# Substitutions in a minibinder against a Levilactobacillus flavodoxin-like domain-containing protein

Target, the flavodoxin-like domain-containing protein from Levilactobacillus: MFMQPVAVVYFSQTGVTANAATEIQRVLGGPLVELHRQPAYPENYSELVQIADKERAAHLLPTLMPLTTTLSDVTTIFLGFPTWWSQPPLIINQFFATTDLRGKTIVPFTTSVSSLIDESMGTLRSLAKKAGATLTPGLTANSREDTQNFIRQYQ

Starting binder, 69 residues: QDERRVEALKKRLEKFKKAIKEAIEVKDPDEKARRLEAVFAAIQAFLKARKLTKEEEAAVKEKLPLSVI

In silico complex, binder last:
């Protein structure tokens, strides 16, 4: 019993990151919480890229819908996201900015074809420090094997 | 040599981008997810086998800025 209670919090546009988050939650238990942008990103790829790029370039934090589940009883959050321009999408920045994470441990994981979680760690370190949270080493969720090996230490 | 290799990489990435655009337009959520996971797995396998140079890494980030969605 290394860390309890645990939640998995994630952003996913098309379900790929959601699948990784669901796998982690299936093993570790606890709440599974999706972050939703208001309004939702468009489903069309070119429109999505255009909006996300403008957001990134201007560092405009998107509006995060209120969470449907409280995290107040949770000590450890597995925080999942796809990598966009080698970084977390700005909805992740907004999550840190609008959620009380003081004293919580953040375990980041990303899904990506070409980027590692390492590329996001500088940003995440800064966000966690501001929020009063502790950031652990993260996971690049490239395979079920890598994911299972990583989360074993939390079982 | 390096320039030809990078251009060949960019052409392959454009084909992958087209596959992403097509998969994301699928209306059935389960089929969309399956197709996108298959495309991302193919991209990942392709890039892993290639052992990218720094120039090639930059090309991948330029062509596939949303490498997973």
């Amino acid at each position: 019993m290394f860390m309890q209670p645990v939640a998995v919090v994630y952003f996913s546009q098309t379900g790929v990151t959601a699948n990784a988050a669901t796998e982690i939650q299936r093993v570790l238990g606890g709440p599974l919480v999706e972050l939703h942008r208001q309004p939702a990103y468009p489903e069309n790829y070119s429109e999505l890229v255009q909006i996300a790029d403008k957001e990134r370039a201007a560092h405009l934090l998107p509006t995060l819908m209120p969470l449907t589940t409280t995290l107040s009883d949770v000590t450890t959050i597995f925080l999942g996201f796809p990598t966009w321009w080698s970084q977390p999408p700005l909805i992740i920045n907004q999550f840190f900015a609008t959620t009380d994470l003081r004293g919580k441990t953040i375990v980041p994981f990303t899904t990506s074809v070409s980027s590692l979680i390492d590329e996001s760690m500088g940003t995440l370190r800064s966000l966690a420090k501001k929020a009063g949270a502790t950031l652990t080493p993260g996971l690049t969720a490239n395979s079920r094997e890598d994911t299972q090996n990583f989360i074993r230490q939390y079982q | 040599q390096d320039e030809r290799r990078v251009e060949a990489l960019k052409k392959r990435l454009e084909k992958f981008k087209k596959a992403i655009k097509e998969a994301i337009e699928v209306k059935d959520p389960d089929e969309k997810a399956r197709r996108l996971e298959a495309v991302f797995a193919a991209i990942q396998a392709f890039l892993k086998a290639r052992k990218l140079t720094k120039e090639e890494e930059a090309a991948v980030k330029e062509k596939l800025p949303l490498s997973v969605i």

All structures here are computer models, and every effect on binding is predicted from them rather than measured.

1. The first variant changed Q to R at position 44, in the binder's second helix, and was predicted to bind more tightly than the starting design. The glutamine had rested against target N142 and hydrogen-bonded to it. The arginine still lay against N142, but it also touched target V113 and hydrogen-bonded to the backbone of S112 and V113. Its long side chain and several hydrogen-bond donors probably suited the backbone carbonyls of this target loop. Other contacts shifted too, including the loss of a salt bridge between binder K32 and target E43. This variant became the current lead.

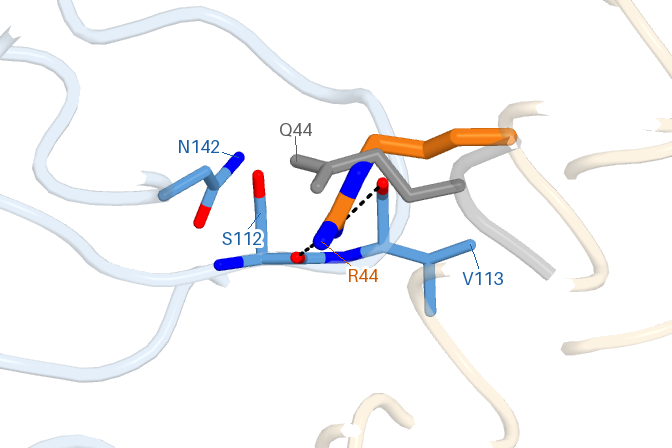
Q to R at binder position 44 beside target S112, V113 and N142, with the old side chain in gray, the new one in orange and the target's residues in blue. Here and below, any dashes link polar atoms that lie close in one sampled model; the text goes by what most predictions agree on, which may be fewer bonds.

2. With A to S at position 33, also in the second helix, the design ranked about level with the current lead. The alanine had sat against target G15. The serine kept that contact, reached V16 and added a hydrogen bond to N19. A hydroxyl must give up water to make such a bond, which may explain why it brought no net benefit. A33 was retained.

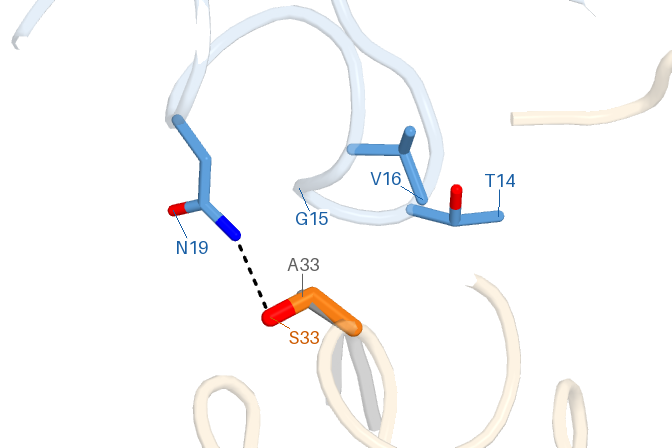
A to S at binder position 33, with target T14, G15, V16 and N19.

3. Substituting P to Y at position 65, in the binder's C-terminal loop, left predicted binding essentially unchanged. In the current lead the proline only grazed target Y45, and the tyrosine did little more, brushing Y45 and V49. The larger ring apparently found no surface to settle against, and the proline stayed.

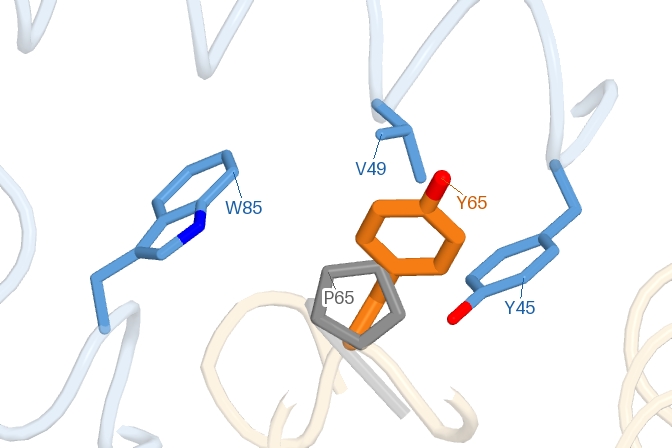
P to Y at binder position 65, with target Y45, V49 and W85.

4. S to I at position 67, in the same loop, gave neither a predicted gain nor a loss. The serine had been in only faint contact with target T83 and W84, whereas the isoleucine packed against V113. Nearby, binder P65 and V68 picked up backbone hydrogen bonds with target W85 and Y45, respectively. These additions did not move the ranking, which suggested that hydrophobic bulk offered little at this position. The substitution was not kept.

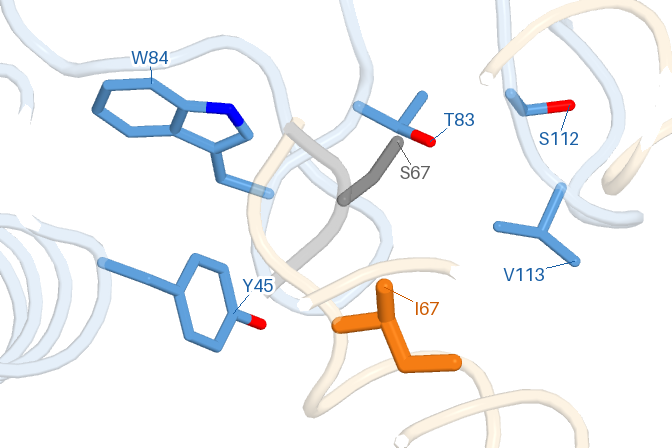
S to I at binder position 67, with target Y45, T83, W84, S112 and V113.

5. The variant with A to G at position 33 ranked lower than the current lead. Without the methyl group that had rested on target G15, the residue only skimmed T14, G15, V16 and N19. Glycine also tends to destabilize a helix. Since serine had been tolerated, the position seemed to need at least a small side chain, for contact, helix stability or both. Alanine remained in place.

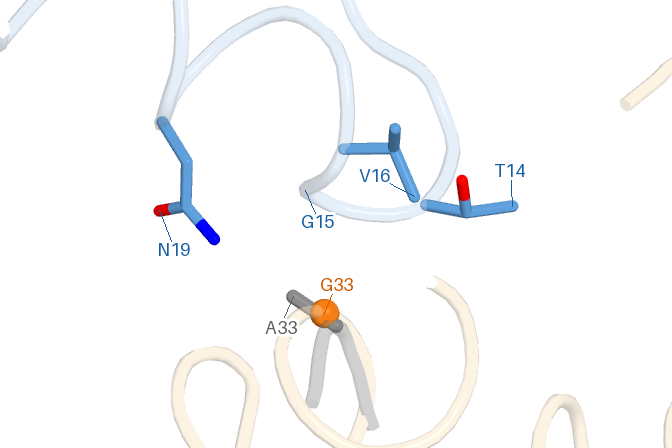
A to G at binder position 33, with target T14, G15, V16 and N19.

6. Changing E to N at position 37, in the second helix, produced a predicted loss. The glutamate had lain against target V16 while hydrogen-bonding to N19. The asparagine preserved the V16 contact but not the hydrogen bond. Shorter and uncharged, it probably could not present a good acceptor to the N19 amide, so E37 was kept.

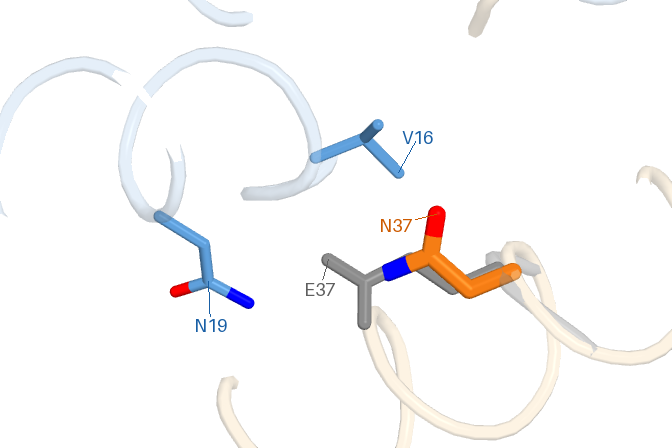
E to N at binder position 37, with target V16 and N19.

7. A variant carrying S to D at position 67 was predicted to bind better. Where the serine had hardly engaged target T83 and W84, the aspartate fitted against T83, S112 and V113 and formed a main-chain hydrogen bond with T83. It also hydrogen-bonded to the backbone of V113, S114 and S115 and to the side chains of both S114 and S115. A loop offering backbone NH groups and hydroxyls is a natural site for a carboxylate, which would explain why aspartate helped where isoleucine had not. This design, with R44 and D67, became the current lead.

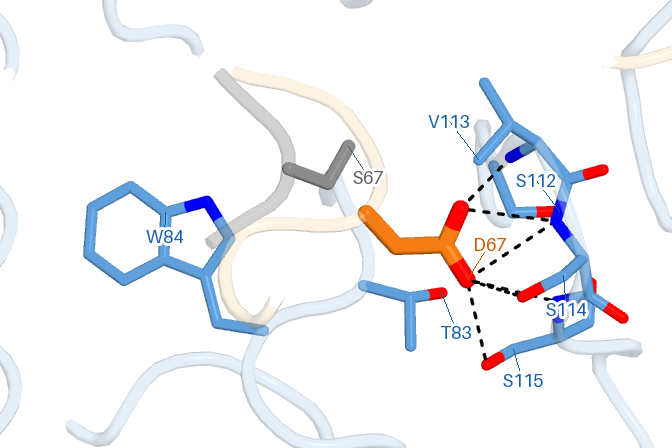
S to D at binder position 67, with target T83, W84, S112, V113, S114 and S115.

8. K to Y at position 32, in the second helix, was predicted to bind far more weakly. In the current lead the lysine again formed a salt bridge with target E43, and the tyrosine traded this for contact with T14. Binder I20 and K21 also came away from target Y45, and binder I69 lost its backbone hydrogen bond with target Q13. The first variant had improved without the salt bridge, so the size of this loss may have owed much to the rigid ring disturbing the surrounding fit. The lysine stayed.

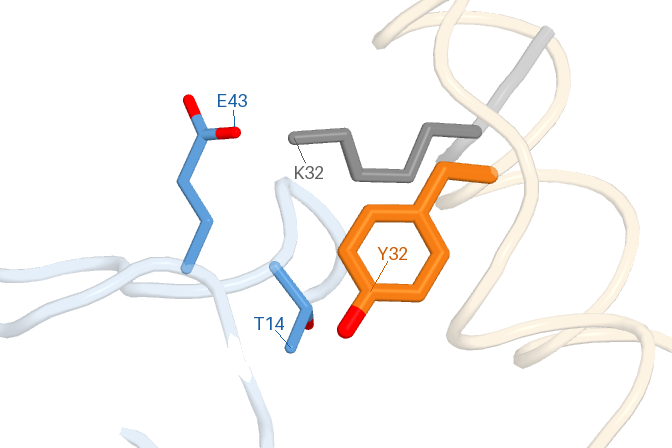
K to Y at binder position 32, with target T14 and E43.

9. After L to F at position 66, in the C-terminal loop, the design ranked lower. The leucine had occupied a hydrophobic patch formed by target L48, V49, W84 and W85. The phenylalanine touched all of these and reached A52 as well, but the backbone hydrogen bond between binder I69 and target Q13 disappeared. The bigger ring may have nudged the binder's tail out of position, and L66 was retained.

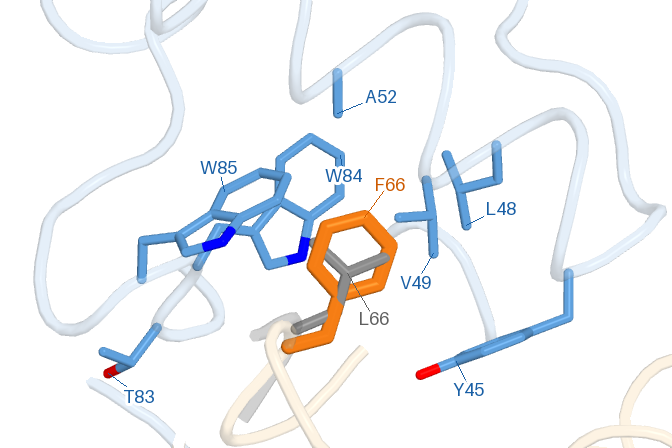
L to F at binder position 66, with target Y45, L48, V49, A52, T83, W84 and W85.

10. A large predicted loss followed K to D at position 61, in the binder's third helix. The lysine had formed a salt bridge with target E119 and hydrogen bonds with S86 and S115. The aspartate made no lasting contact with the target, and binder D67 lost a hydrogen bond to target S114. The short acidic side chain was probably both unable to reach the serines and repelled by E119. The current lead stood.

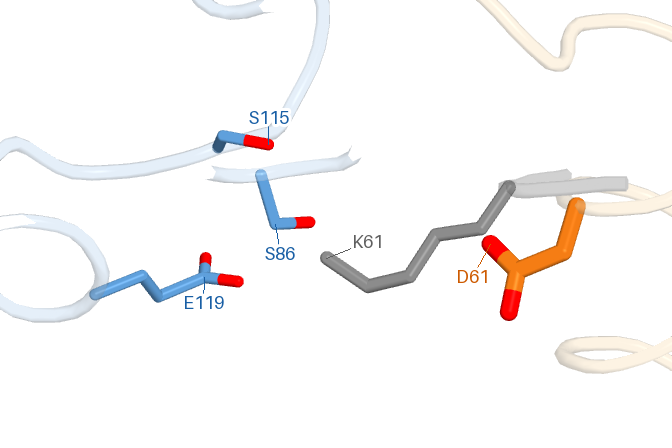
K to D at binder position 61, with target S86, S115 and E119.

11. With R to W at position 44, the binder was predicted to bind worse. The arginine had hydrogen-bonded to the backbone of target S112 while lying against V113 and N142. The tryptophan covered more of the target, touching V113, S114, L116 and N142, but the hydrogen bond was gone. Together with the earlier glutamine, this suggested that reaching the loop's backbone with a donor mattered more than covering surface. R44 stayed.

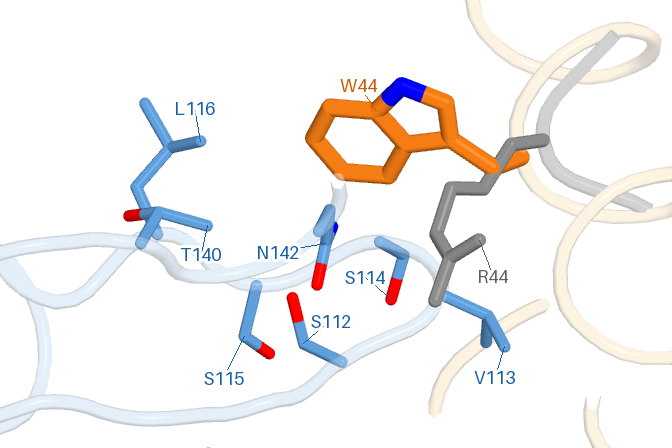
R to W at binder position 44, with target S112, V113, S114, S115, L116, T140 and N142.

12. The substitution L to Y at position 36, in the second helix, ranked far lower. Both side chains packed against target T14, but with the tyrosine present, binder I24 moved off T14 and toward target E43. The ring may have fitted poorly between the binder's helices and the target, although these modest changes did not account for so large a drop. The leucine was kept.

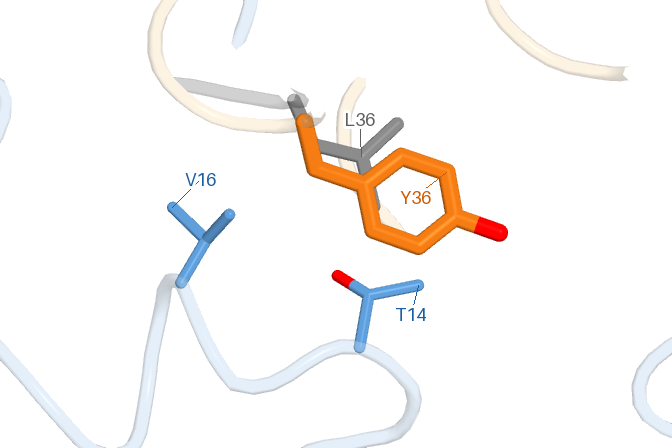
L to Y at binder position 36, with target T14 and V16.

13. K to Q at position 61 gave a predicted loss. The glutamine kept the lysine's hydrogen bond to target S86 but lost both the bond to S115 and the salt bridge with E119. Binder I24, D67 and I69 each gave up a contact too. With lysine ranking above glutamine, and aspartate causing a much larger drop, the position appeared to favor a positive charge facing E119. K61 remained.

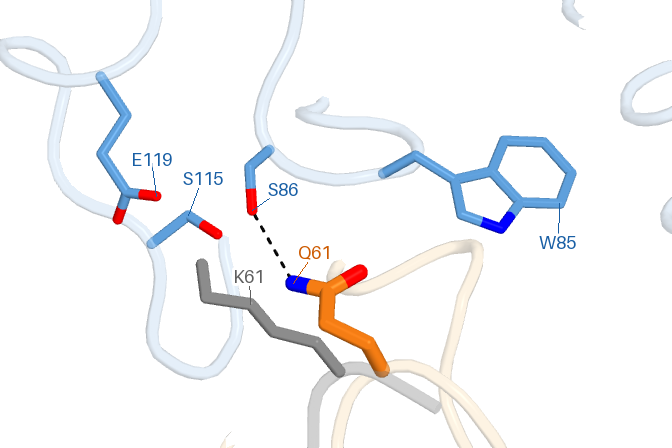
K to Q at binder position 61, with target W85, S86, S115 and E119.

14. Changing K to P at position 21, in the binder's first helix, was predicted to make binding weaker. The proline touched target Y45 as the lysine had, but binder K17 lost contact with Y45 and binder I24 with target T14. Proline lacks the backbone NH needed for helical hydrogen bonding, so it probably distorted the helix and shifted residues about one turn away on either side. It was not carried forward.

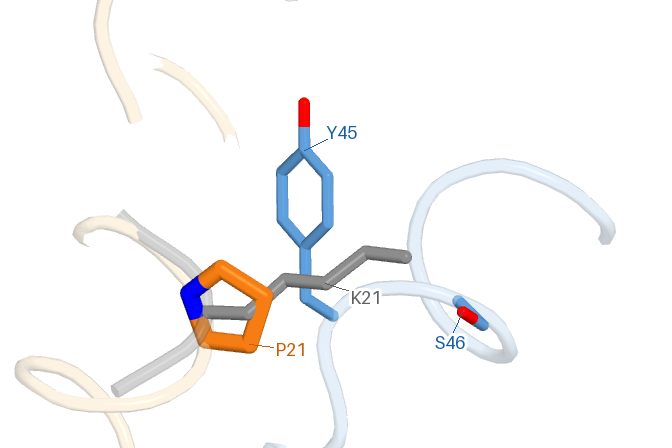
K to P at binder position 21, with target Y45 and S46.

15. E to K at position 37 ranked below the current lead. Like the asparagine before it, the lysine maintained contact with target V16 but lost the glutamate's hydrogen bond to N19. Lysine is long enough to span the gap but cannot accept a hydrogen bond, so both results were consistent with a need for an acceptor with glutamate's reach. E37 was again retained.

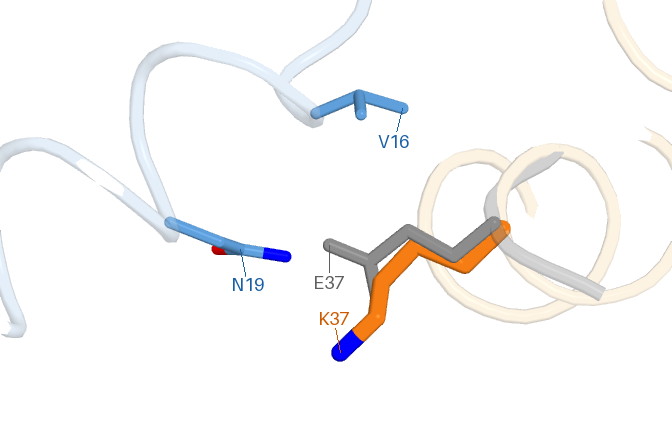
E to K at binder position 37, with target V16 and N19.

16. The variant with L to I at position 36 was predicted to bind more weakly. The isoleucine kept the leucine's contact with target T14 and added one with V16. However, binder D67 lost its packing against target T83 and its hydrogen bonds to the backbone of V113 and S114. Since tyrosine had also ranked lower, the shape of leucine may have helped seat the binder as a whole, and L36 stayed.

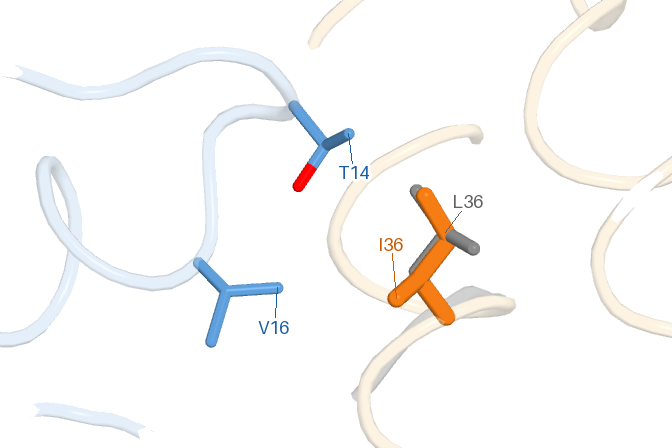
L to I at binder position 36, with target T14 and V16.

17. F to Y at position 40, in the second helix, brought a predicted gain. Both rings lay against target V16 and V113, and the added hydroxyl showed no hydrogen bond to the target. Elsewhere, binder I24 gained contact with target E43 and binder K32 with target T14. A small adjustment in how the helices sat was possible, but the contacts at position 40 did not explain the improvement. This variant became the current lead.

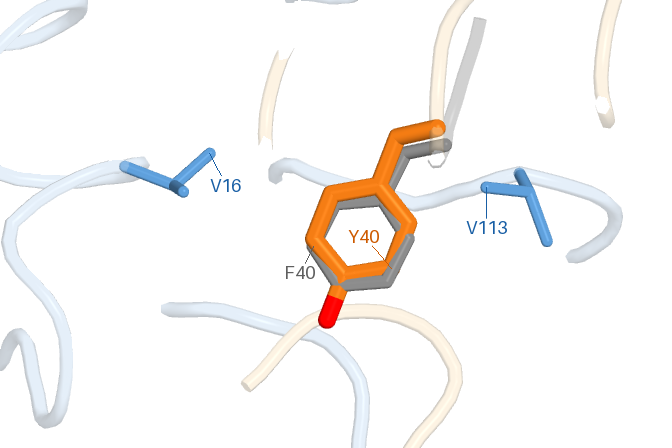
F to Y at binder position 40, with target V16 and V113.

The best design overall combined Q to R at position 44, S to D at position 67 and F to Y at position 40. It ranked far higher than the starting design, and its interface was modeled with confidence.

Final binder: QDERRVEALKKRLEKFKKAIKEAIEVKDPDEKARRLEAVYAAIRAFLKARKLTKEEEAAVKEKLPLDVI

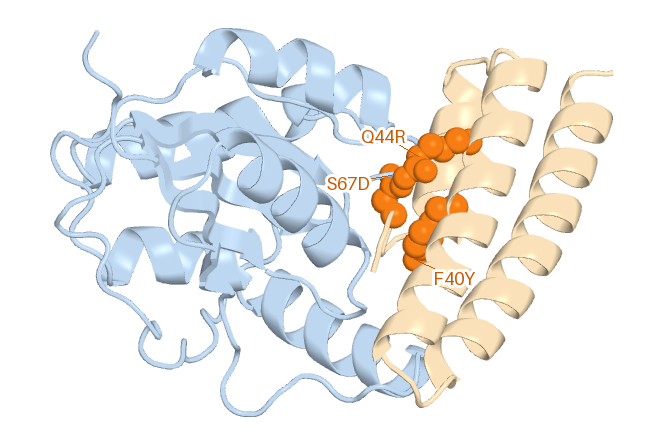
The whole final complex, with the target in pale blue, the binder in pale orange and the side chains that differ from the start as orange spheres.

For this target, the predictions favored polar side chains matched to the loop from S112 to S115: an aspartate at binder position 67 to accept its hydrogen bonds and an arginine at position 44 to donate to its backbone. They also favored lysines at positions 61 and 32, facing target E119 and E43, and a glutamate at position 37 reaching target N19.

The preferred packing residues were tyrosine at position 40 against target V16 and V113, leucine at 36 against T14, alanine or serine at 33 against G15, and leucine at 66 against L48, V49, W84 and W85. Binder V68 and I69 contributed packing and backbone hydrogen bonds, and binder K17, I20 and I24 lay against target Y45, but none of these was varied.

The predictions argued against larger aromatic rings at positions 32, 36, 44 and 66, isoleucine at 36, glycine at 33 and proline at 21. They also disfavored giving up the N19 hydrogen bond at position 37 or removing the positive charge at 61, especially by reversing it. Extra contact alone was a poor guide, since several variants touched more of the target yet ranked lower when existing hydrogen bonds were lost.